Changing a minibinder against uracil-DNA glycosylase

The target was uracil-DNA glycosylase from Pseudomonadota: MNDPQSAPTQLQSADPADWPVAPGWQPLVQEFFAGAAGRKLQGFLQTRLDAGAVIFPPQPLRALELTPPEDVRVVILGQDPYHGRGQAEGLAFSVAPGVALPPSLRNIFKELQRDLGTPPPAFPQPGGSLVPWAAKGVLLLNTTLTVEEAQPASHAGKGWEVLTDAVIRHVAHGTRPVVFMLWGAHAQGKRVVIPADRGHLVLCANHPSPLSALRPPVPFIGCGHFGQARAFRASHRG

The starting design was a helical minibinder of 75 residues: MKGMTPEEFFRYIIENDPAIQILIHRLKENKDNPEILKEKREVIKEYKLLFEYLDSDEVSGEEAKELKEILKSVL

Structure prediction before any mutation:
């Protein structure tokens, strides 16, 4: 606790004031936690921390810290944070540097290389960390933002979905068209909150998991989403 | 993974892919919500081969029994 150079590996506080976000996200986050769903979620997290639960990631709102709303050009939706110690860093699909690449993330890099010729990242740094993507306007948003150690999906349905739907709506109803990459059935279920008349590019494909990535109807491998996003961003600079 | 039987491949993915671990456990999420049930059906359709394996005789024990009951409730 006293070493300023040491990064925590688990959630330290259930108080949202302790979770950094970019200034442009502050009003939305503050409104959520002042409301009924947000207060219930905060109470739940506090109860779990008081009971000694180990909760990941240490920074639940990291996607909102690293990608301000005015910078968002691409939204990629995930579902839940990784539940293994040291894995989750608050960005969908991303693992901390030096951590073994999960199979789904390995397929993301395979498609990126096939589509754009981008070589896979150097290991262990940055490894599977997608922090560089967040810095370039990719909002890597899970729909549930916390999880207990070794208990996959343990915080599903606890209220995070209200916040993350509000984030998606905020981006989708903004003045700038963005790319939404909706990989798999869960992410595609969020399409209902994205208006069709704002010029957004909505790209759907199967989930990158090896159990889905090569299957019909829209295989993730070969989907071409990264090339389409690059072309879209080039024609919509600003 | 070259040369793996389908059973060896599914075991490897279940043990090593957090996305699949999350997906299997989210099947336990609240079943009374029609939108959640609709999403679960689309997930099961997307991962058909995985769920056929999990429903097979190759998977046993209390967790397998619970999963089979969950799959019945969604299908």
């Amino acid at each position: 606790m006293n070493d300023p150079q040491s990064a925590p590996t688990q959630l330290q506080s259930a108080d949202p004031a302790d979770w950094p976000v970019a200034p442009g996200w502050q009003p939305l986050v503050q409104e959520f936690f002042a409301g009924a769903a947000g207060r219930k979620l905060q109470g739940f997290l506090q109860t779990r921390l008081d009971a000694g639960a180990v909760i990941f990631p240490p920074q639940p709102l990291r996607a909102l810290e690293l990608t301000p709303p005015e910078d968002v050009r691409v939204v990629i939706l995930g579902q839940d944070p990784y539940h293994g110690r040291g894995q989750a860093e608050g960005l969908a699909f991303s693992v901390a540097p030096g951590v073994a690449l999960p199979p789904s993330l390995r397929n993301i890099f395979k498609e990126l290389q096939r589509d754009l010729g981008t070589p896979p990242p150097a290991f262990p740094q940055p490894g599977g960390s997608l922090v560089p993507w967040a810095a370039k306007g990719v909002l890597l948003l899970n729909t549930t933002l916390t999880v207990e150690e070794a208990q996959p999906a343990s915080h599903a349905g606890k209220g995070w979905e209200v916040l993350t739907d509000a984030v998606i709506r905020h981006v989708a109803h903004g003045t700038r068209p963005v790319v939404f990459m909706l990989w798999g059935a869960h992410a595609q279920g969020k399409r209902v909150v994205i208006p069709a008349d704002r010029g957004h590019l909505v790209l759907c494909a199967n989930h990158p998991s090896p159990l889905s990535a090569l299957r019909p109807p829209v295989p993730f491998i070969g989907c071409g989403h990264f090339g389409q996003a690059r072309a879209f961003r080039a024609s919509h600079r600003g | 993974m070259k040369g793996m039987t389908p059973e060896e491949f599914f075991r490897y993915i279940i043990e090593n892919d957090p996305a699949i671990q999350i997906l299997i456990h989210r099947l336990k999420e609240n079943k009374d919500n029609p939108e959640i049930l609709k999403e679960k059906r689309e997930v099961i359709k997307e991962y058909k081969l995985l769920f056929e394996y999990l429903d097979s005789d190759e998977v046993s024990g209390e967790e397998a029994k619970e999963l089979k009951e969950i799959l019945k409730s969604v299908l």

The site consisted mostly of target loops. On one side, target Pro210 and Leu211 offered a nonpolar surface, flanked by the polar His207, Ser209 and Ser212. On the other lay target Asp80, Tyr82, His83 and Pro152, with Pro103 and Ser104 also within the binder's reach. Below, target residues are always identified as such, and all others belong to the binder.

Nothing was measured at the bench: every structure and outcome here came from computational prediction. Each trial was made on, and compared with, the template, meaning the best design so far.

In trial 1, the binder was altered by Asp17 to Ser and Ile20 to Val. Its predicted grip was greatly loosened. Asp17, in the loop between the first two helices, had hydrogen-bonded to target Ser104 and Ser209, while Ile20 had rested against target Leu211. Both replacements were shorter and may have fallen short of those partners, but the variant could not be placed reliably, and neither change could be blamed alone.

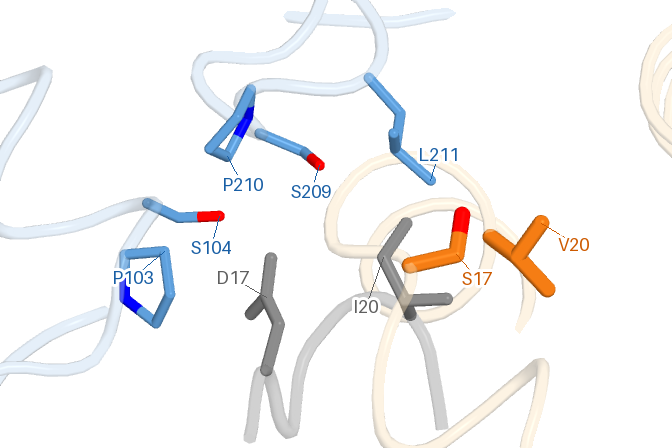
Asp17 to Ser and Ile20 to Val, overlaid on the earlier pose near target Ser104, Ser209 and Leu211, with old side chains gray, new ones orange and target residues blue. Here and below, any dashes link polar atoms that lie close in one sampled model; the text follows the consensus of the predictions, so the two can differ.

When Ile20 to Met was applied in trial 2, binding was expected to weaken sharply. No trustworthy complex emerged. Methionine is nonpolar too, but longer and more flexible, so the contact with target Leu211 may have depended on isoleucine's particular branched shape.

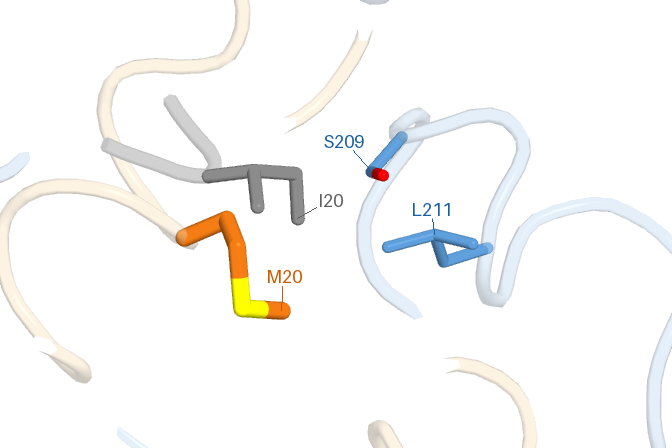
Ile20 to Met beside target Ser209 and Leu211.

Trial 3 changed His25 to Phe, and predicted binding was severely compromised. His25, on the second helix, had lain against target Pro152. Aromatic rings generally sit well on proline, so that contact did not explain why the variant lacked a dependable pose.

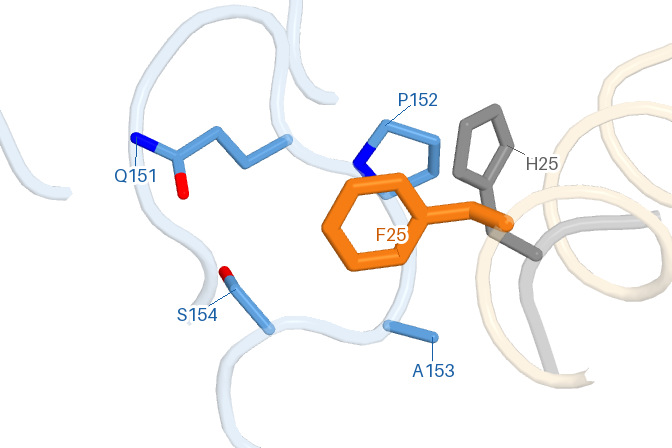
His25 to Phe near target Gln151, Pro152 and Ala153.

Trial 4 combined Pro18 to Asn, His25 to Phe and Val43 to Thr, and was computed to come out ahead of the template. Pro18, early in the second helix, had touched target Tyr82 and Pro102. Asn18 stayed against target Tyr82 and added hydrogen bonds to target His83 and the backbone of target Asp80, which proline's side chain cannot make. Phe25 lay on target Pro152, and Thr43, like the valine, only grazed target Ala185.

The new hydrogen bonds were a plausible source of the gain, although Asn18 was not tested alone. A change that had fared badly by itself, Phe25, was evidently acceptable in this company. All three were carried forward.

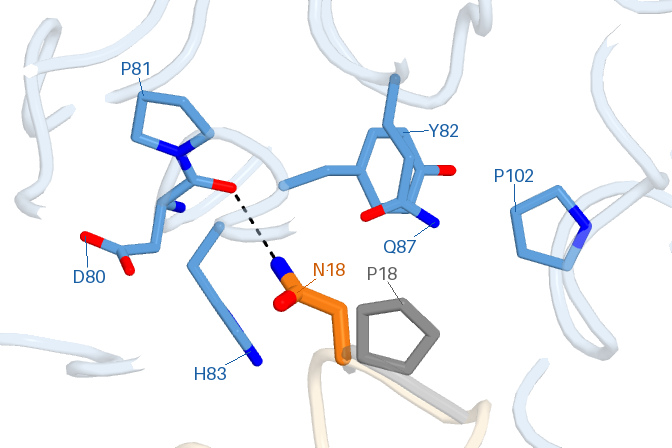
Pro18 to Asn among target Asp80, Tyr82, His83 and Pro102.

In trial 5, Leu49 was changed to Val, which loosened the modelled grip. From the third helix, Leu49 had reached target Leu211 and Arg215. The shorter valine held neither, the binder shifted, and Tyr47 also lost touch with target Leu211. Reach seemed to matter in this particular template.

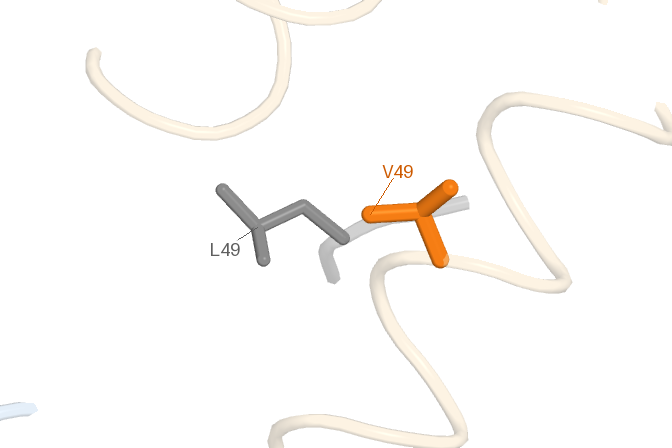
Leu49 to Val, with the old binder overlaid on the new pose.

With Phe9 to Ile, Ala19 to Asn and Thr43 to Pro in trial 6, binding was expected to weaken. Phe9 had covered target Pro210 and Leu211, whereas Ile9 made no lasting contact. Asn19 kept alanine's contact with target His207 and added target Ser209, and Pro43 no longer brushed the target. The pose moved. Losing the ring or putting proline inside a helix could each have been responsible.

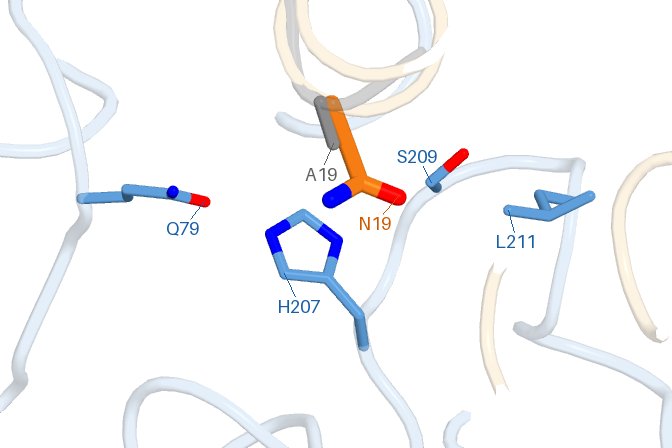
Ala19 to Asn near target Gln79, His207, Ser209 and Leu211.

Trial 7 changed Arg26 to Gln, and predicted binding improved. In the starting design, Arg26 had formed a salt bridge with target Asp80, but in the current template it only leaned on target Ala153. Glutamine did the same, perhaps more economically than a long, charged side chain with no partner. Elsewhere, Phe10 gained contact with target Leu211 and Ile13 with target Pro103, while Glu52 lost a salt bridge to target Arg215. Gln26 joined the template.

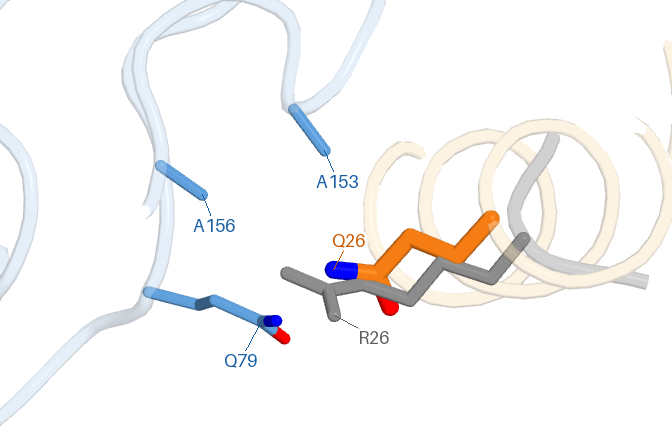
Arg26 to Gln near target Gln79, Ala153 and Ala156.

Trial 8 paired Pro6 with a change to Lys and Leu49 with a change to Val, and the variant was predicted to finish ahead of the template. Position 6, in the first helix, stayed clear of the target. This time Val49 kept leucine's contacts with target Leu211 and Arg215, so the shorter side chain could reach after all. Lys6 or the inherited Gln26 may have made the difference from trial 5, but the contacts did not show how. Both changes were kept.

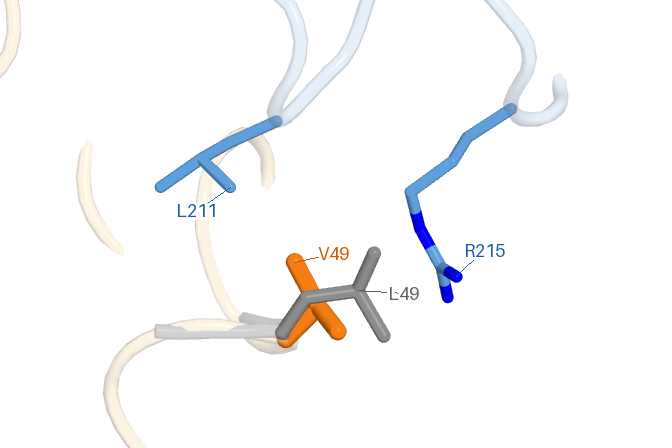
Leu49 to Val beside target Leu211 and Arg215.

In trial 9, the binder was altered by Lys2 to Glu, Ile14 to Met and Leu71 to Ile. Its predicted grip stayed about as it was. These positions, near the amino terminus and in the first and fourth helices, had no stable target contact before or after. Ile13 left target Pro103 and Asp17 no longer pressed against target Ser209, at little apparent cost. The template was retained.

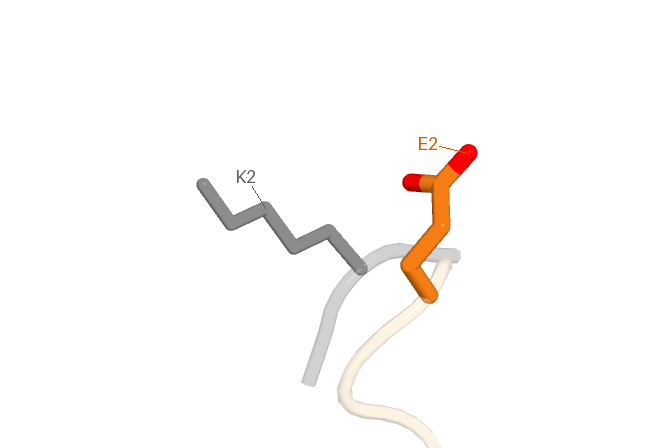
Lys2 to Glu, with no target residue close enough to draw.

When Ile14 to Met and Lys40 to Ile were applied in trial 10, binding was expected to weaken greatly. Met14, unlike the isoleucine, touched target Leu211 and made a backbone hydrogen bond with target Ser209. Position 40, in the third helix, remained off the interface. Meanwhile Phe9, Phe10 and Ile13 lost contacts with target Pro210, Leu211 and Pro103, respectively. The new contacts may therefore have reflected a poorer seating of the first helix.

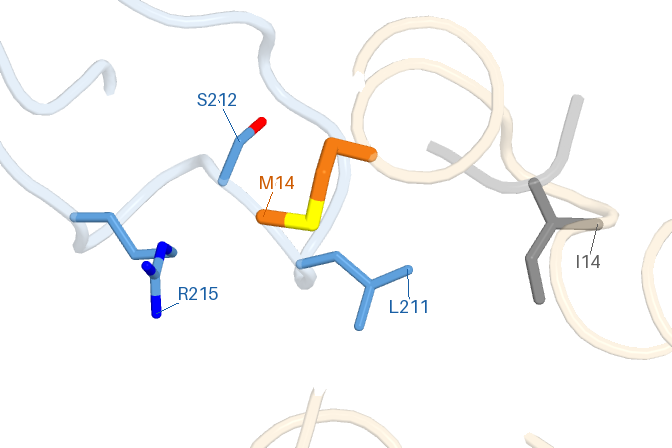
Ile14 to Met near target Leu211, Ser212 and Arg215, with the old binder overlaid on the new pose.

Trial 11 made the changes Lys2 to Glu and Ile14 to Met, and predicted binding was compromised. Neither residue engaged the target. The contacts lost in trial 9 were lost here too, along with that of Phe10 on target Leu211, which suggested an indirect disturbance of the first helix.

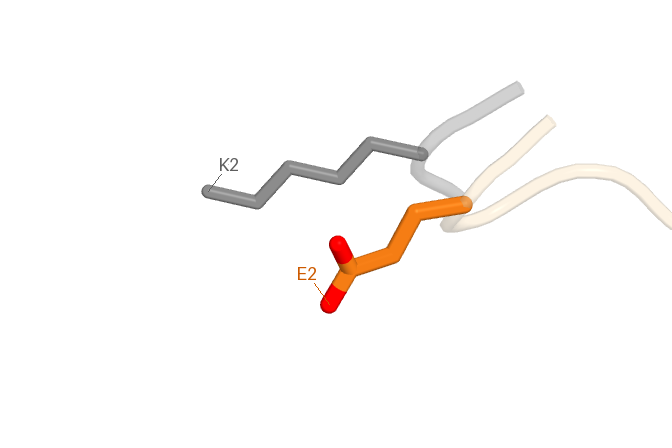
Lys2 to Glu, shown without any nearby target residue.

Trial 12 tested Lys40 to Ile, Phe51 to Ile and Leu71 to Ile, and was computed to fall far behind the template. None of these positions held the target before or after, yet the binder adopted a different pose. The added isoleucines may together have altered how its own helices fitted together.

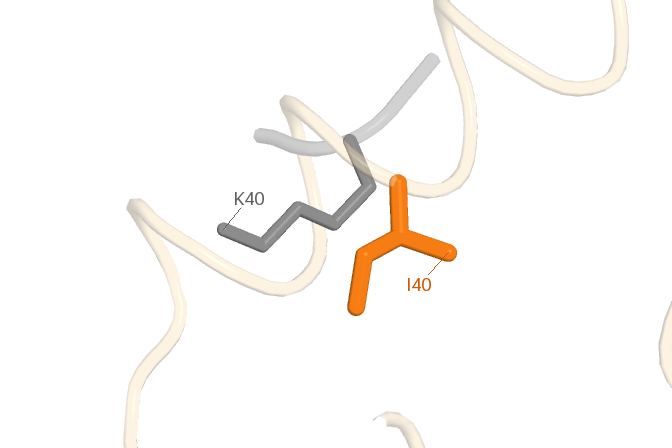
Lys40 to Ile, with the old binder overlaid on the new pose.

In trial 13, Lys40 was changed to Ile alone, leaving the modelled grip essentially as it was. The position still lay off the interface. Lys48 moved away from the like charge of target Arg215, without evident benefit, and the change was not kept. Ile40 by itself thus did not account for trials 10 and 12.

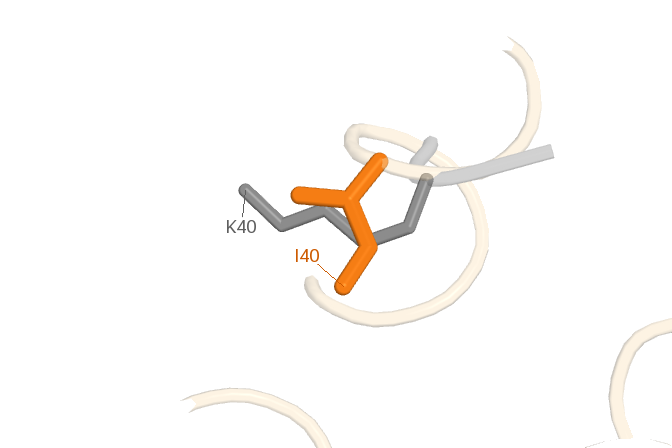
Lys40 to Ile, with no target residue in range.

When Asn18 to Lys was applied in trial 14, binding was expected to weaken. Lysine formed a salt bridge with target Asp80, kept a hydrogen bond to target His83 and moved its backbone partner from target Asp80 to target Pro81. However, Gln21 lost its hydrogen bond to target His83, and Ile22 left target Asp80. The longer side chain may have gained its own contacts by displacing those of its neighbors.

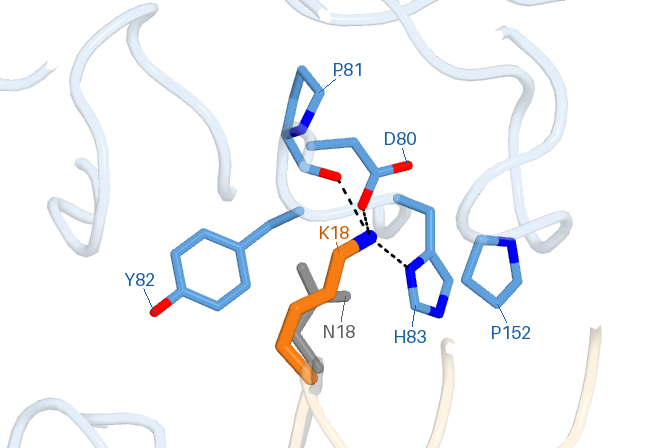
Asn18 to Lys among target Asp80, Pro81, Tyr82 and His83.

Trial 15 introduced Ile14 to Met and Leu71 to Ile, and predicted binding was badly compromised. The binder took up another pose, with Met14 meeting target Ser209 and Leu211 as in trial 10, while Ile71 stayed away from the target. No variant carrying Met14 had improved on the template, although the near-neutral trial 9 showed that the outcome depended on the accompanying changes.

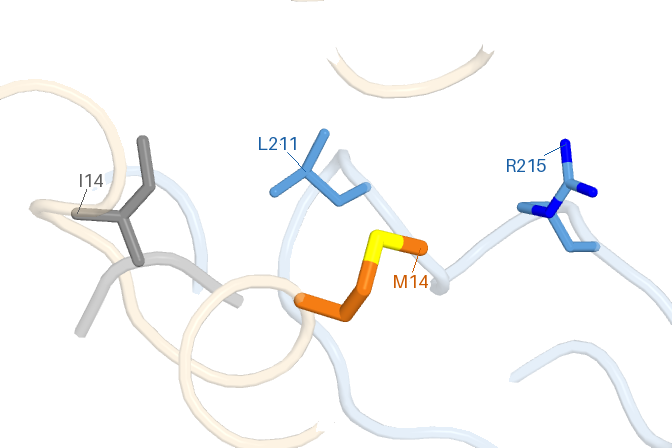
Ile14 to Met near target Leu211 and Arg215, with the old binder overlaid on the new pose.

Trial 16 combined Glu15 to Tyr, Phe25 to Arg and Glu46 to Lys, and was predicted to land far behind the template. Glu15 had not engaged the target, but Phe25 had covered target Pro152, and Glu46 had hydrogen-bonded to the backbone of target Ala185 and His207. Lysine cannot accept hydrogen bonds as a carboxylate does, making position 46 a reasonable suspect. With no reliable pose and several changes at once, this remained an inference.

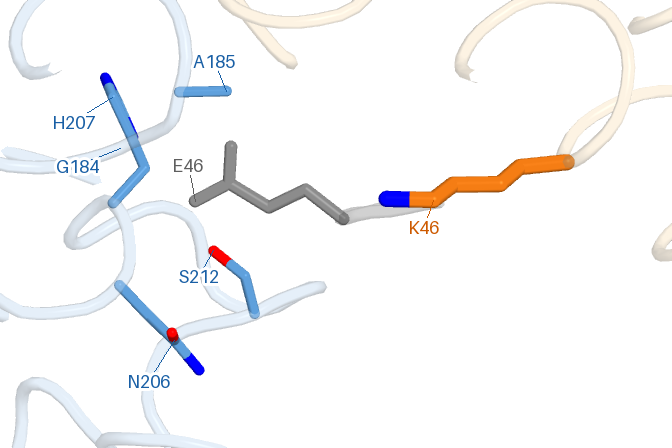
Glu46 to Lys, overlaid on the earlier pose near target Gly184, Ala185, His207 and Ser212.

In trial 17, the binder was altered by Tyr12 to Ser, Asn18 to Asp and Gln21 to Phe. Its predicted grip was much looser, and its placement uncertain. Tyr12 had rested on target Pro103, and both Asn18 and Gln21 had hydrogen-bonded to target His83. Serine removed a ring, aspartate put a negative charge close to target Asp80, and phenylalanine lacked glutamine's amide. Any of these could have contributed.

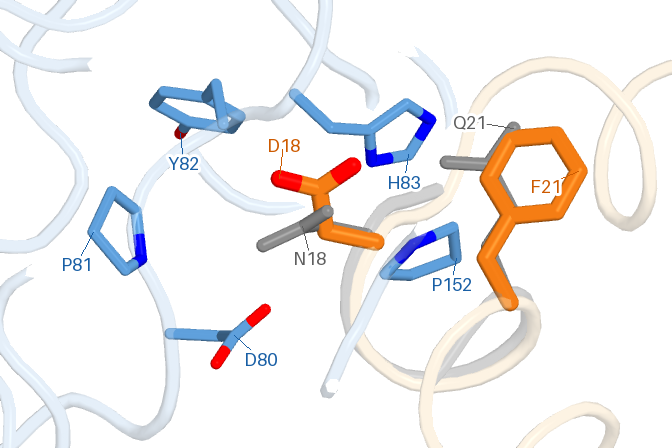
Asn18 to Asp and Gln21 to Phe near target Asp80, Tyr82, His83 and Pro152.

With Phe51 to Ile in trial 18, binding was expected to persist roughly unchanged. Neither side chain held the target. Tyr53 gained contact with target Leu211, while Phe10, Ile13 and Asp17 each gave up some contact. The change was not kept, and by itself it did not explain trial 12.

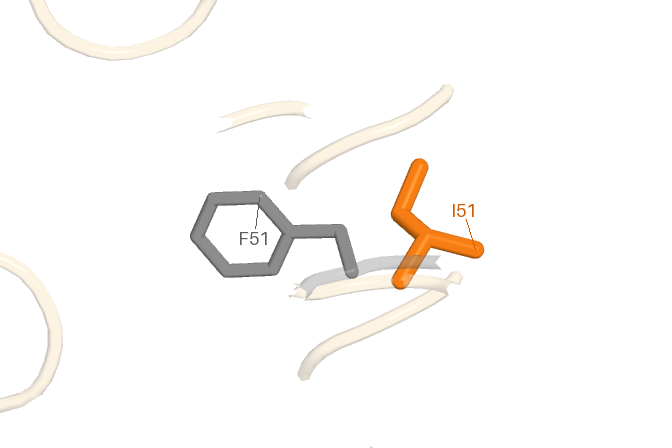
Phe51 to Ile, with no target residue near enough to show.

The best design overall was the template from trial 8: MKGMTKEEFFRYIIENDNAIQILIFQLKENKDNPEILKEKRETIKEYKVLFEYLDSDEVSGEEAKELKEILKSVL

It carried Pro6 to Lys, Pro18 to Asn, His25 to Phe, Arg26 to Gln, Val43 to Thr and Leu49 to Val. It was predicted to bind far better than the starting design, and its interface was modelled with confidence.

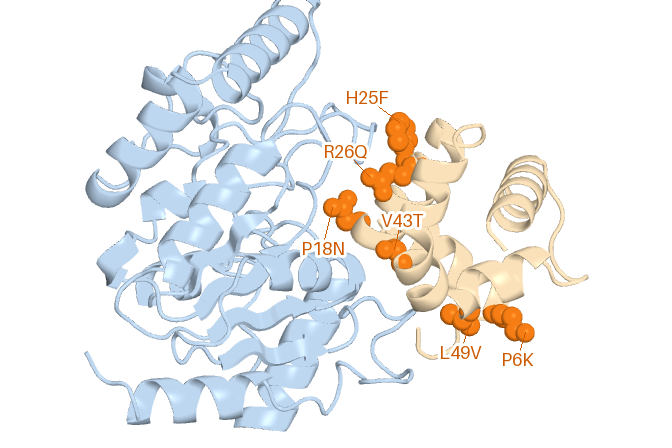
The final complex, with the target pale blue, the binder pale orange and side chains that differ from the start as orange spheres.

For this target, the predictions favored a nonpolar enclosure around target Leu211, built from Phe9, Phe10, Ile13, Ile20, Tyr47, Val49 and Leu50, with isoleucine preferred to methionine at position 20. Rings lay against the exposed prolines, Tyr12 on target Pro103 and Phe25 on target Pro152, although Phe25 depended on its context. Hydrogen bonds surrounded this enclosure: Asp17 to target Ser104 and Ser209, Glu46 to the backbone of target Ala185 and His207, and the neutral amides Asn18 and Gln21 to target His83. Glutamine was favored over an unpaired arginine at position 26.

The predictions argued against lysine at position 18, even with its salt bridge, and generally against methionine at position 14. Variants that shortened Phe9 or Asp17, reversed the charge of Glu46 or removed the amides at 18 and 21 also fared poorly, though only in combination with other changes. Positions away from the interface could not be assumed harmless, and a new contact was worth little when the established ones around it were lost.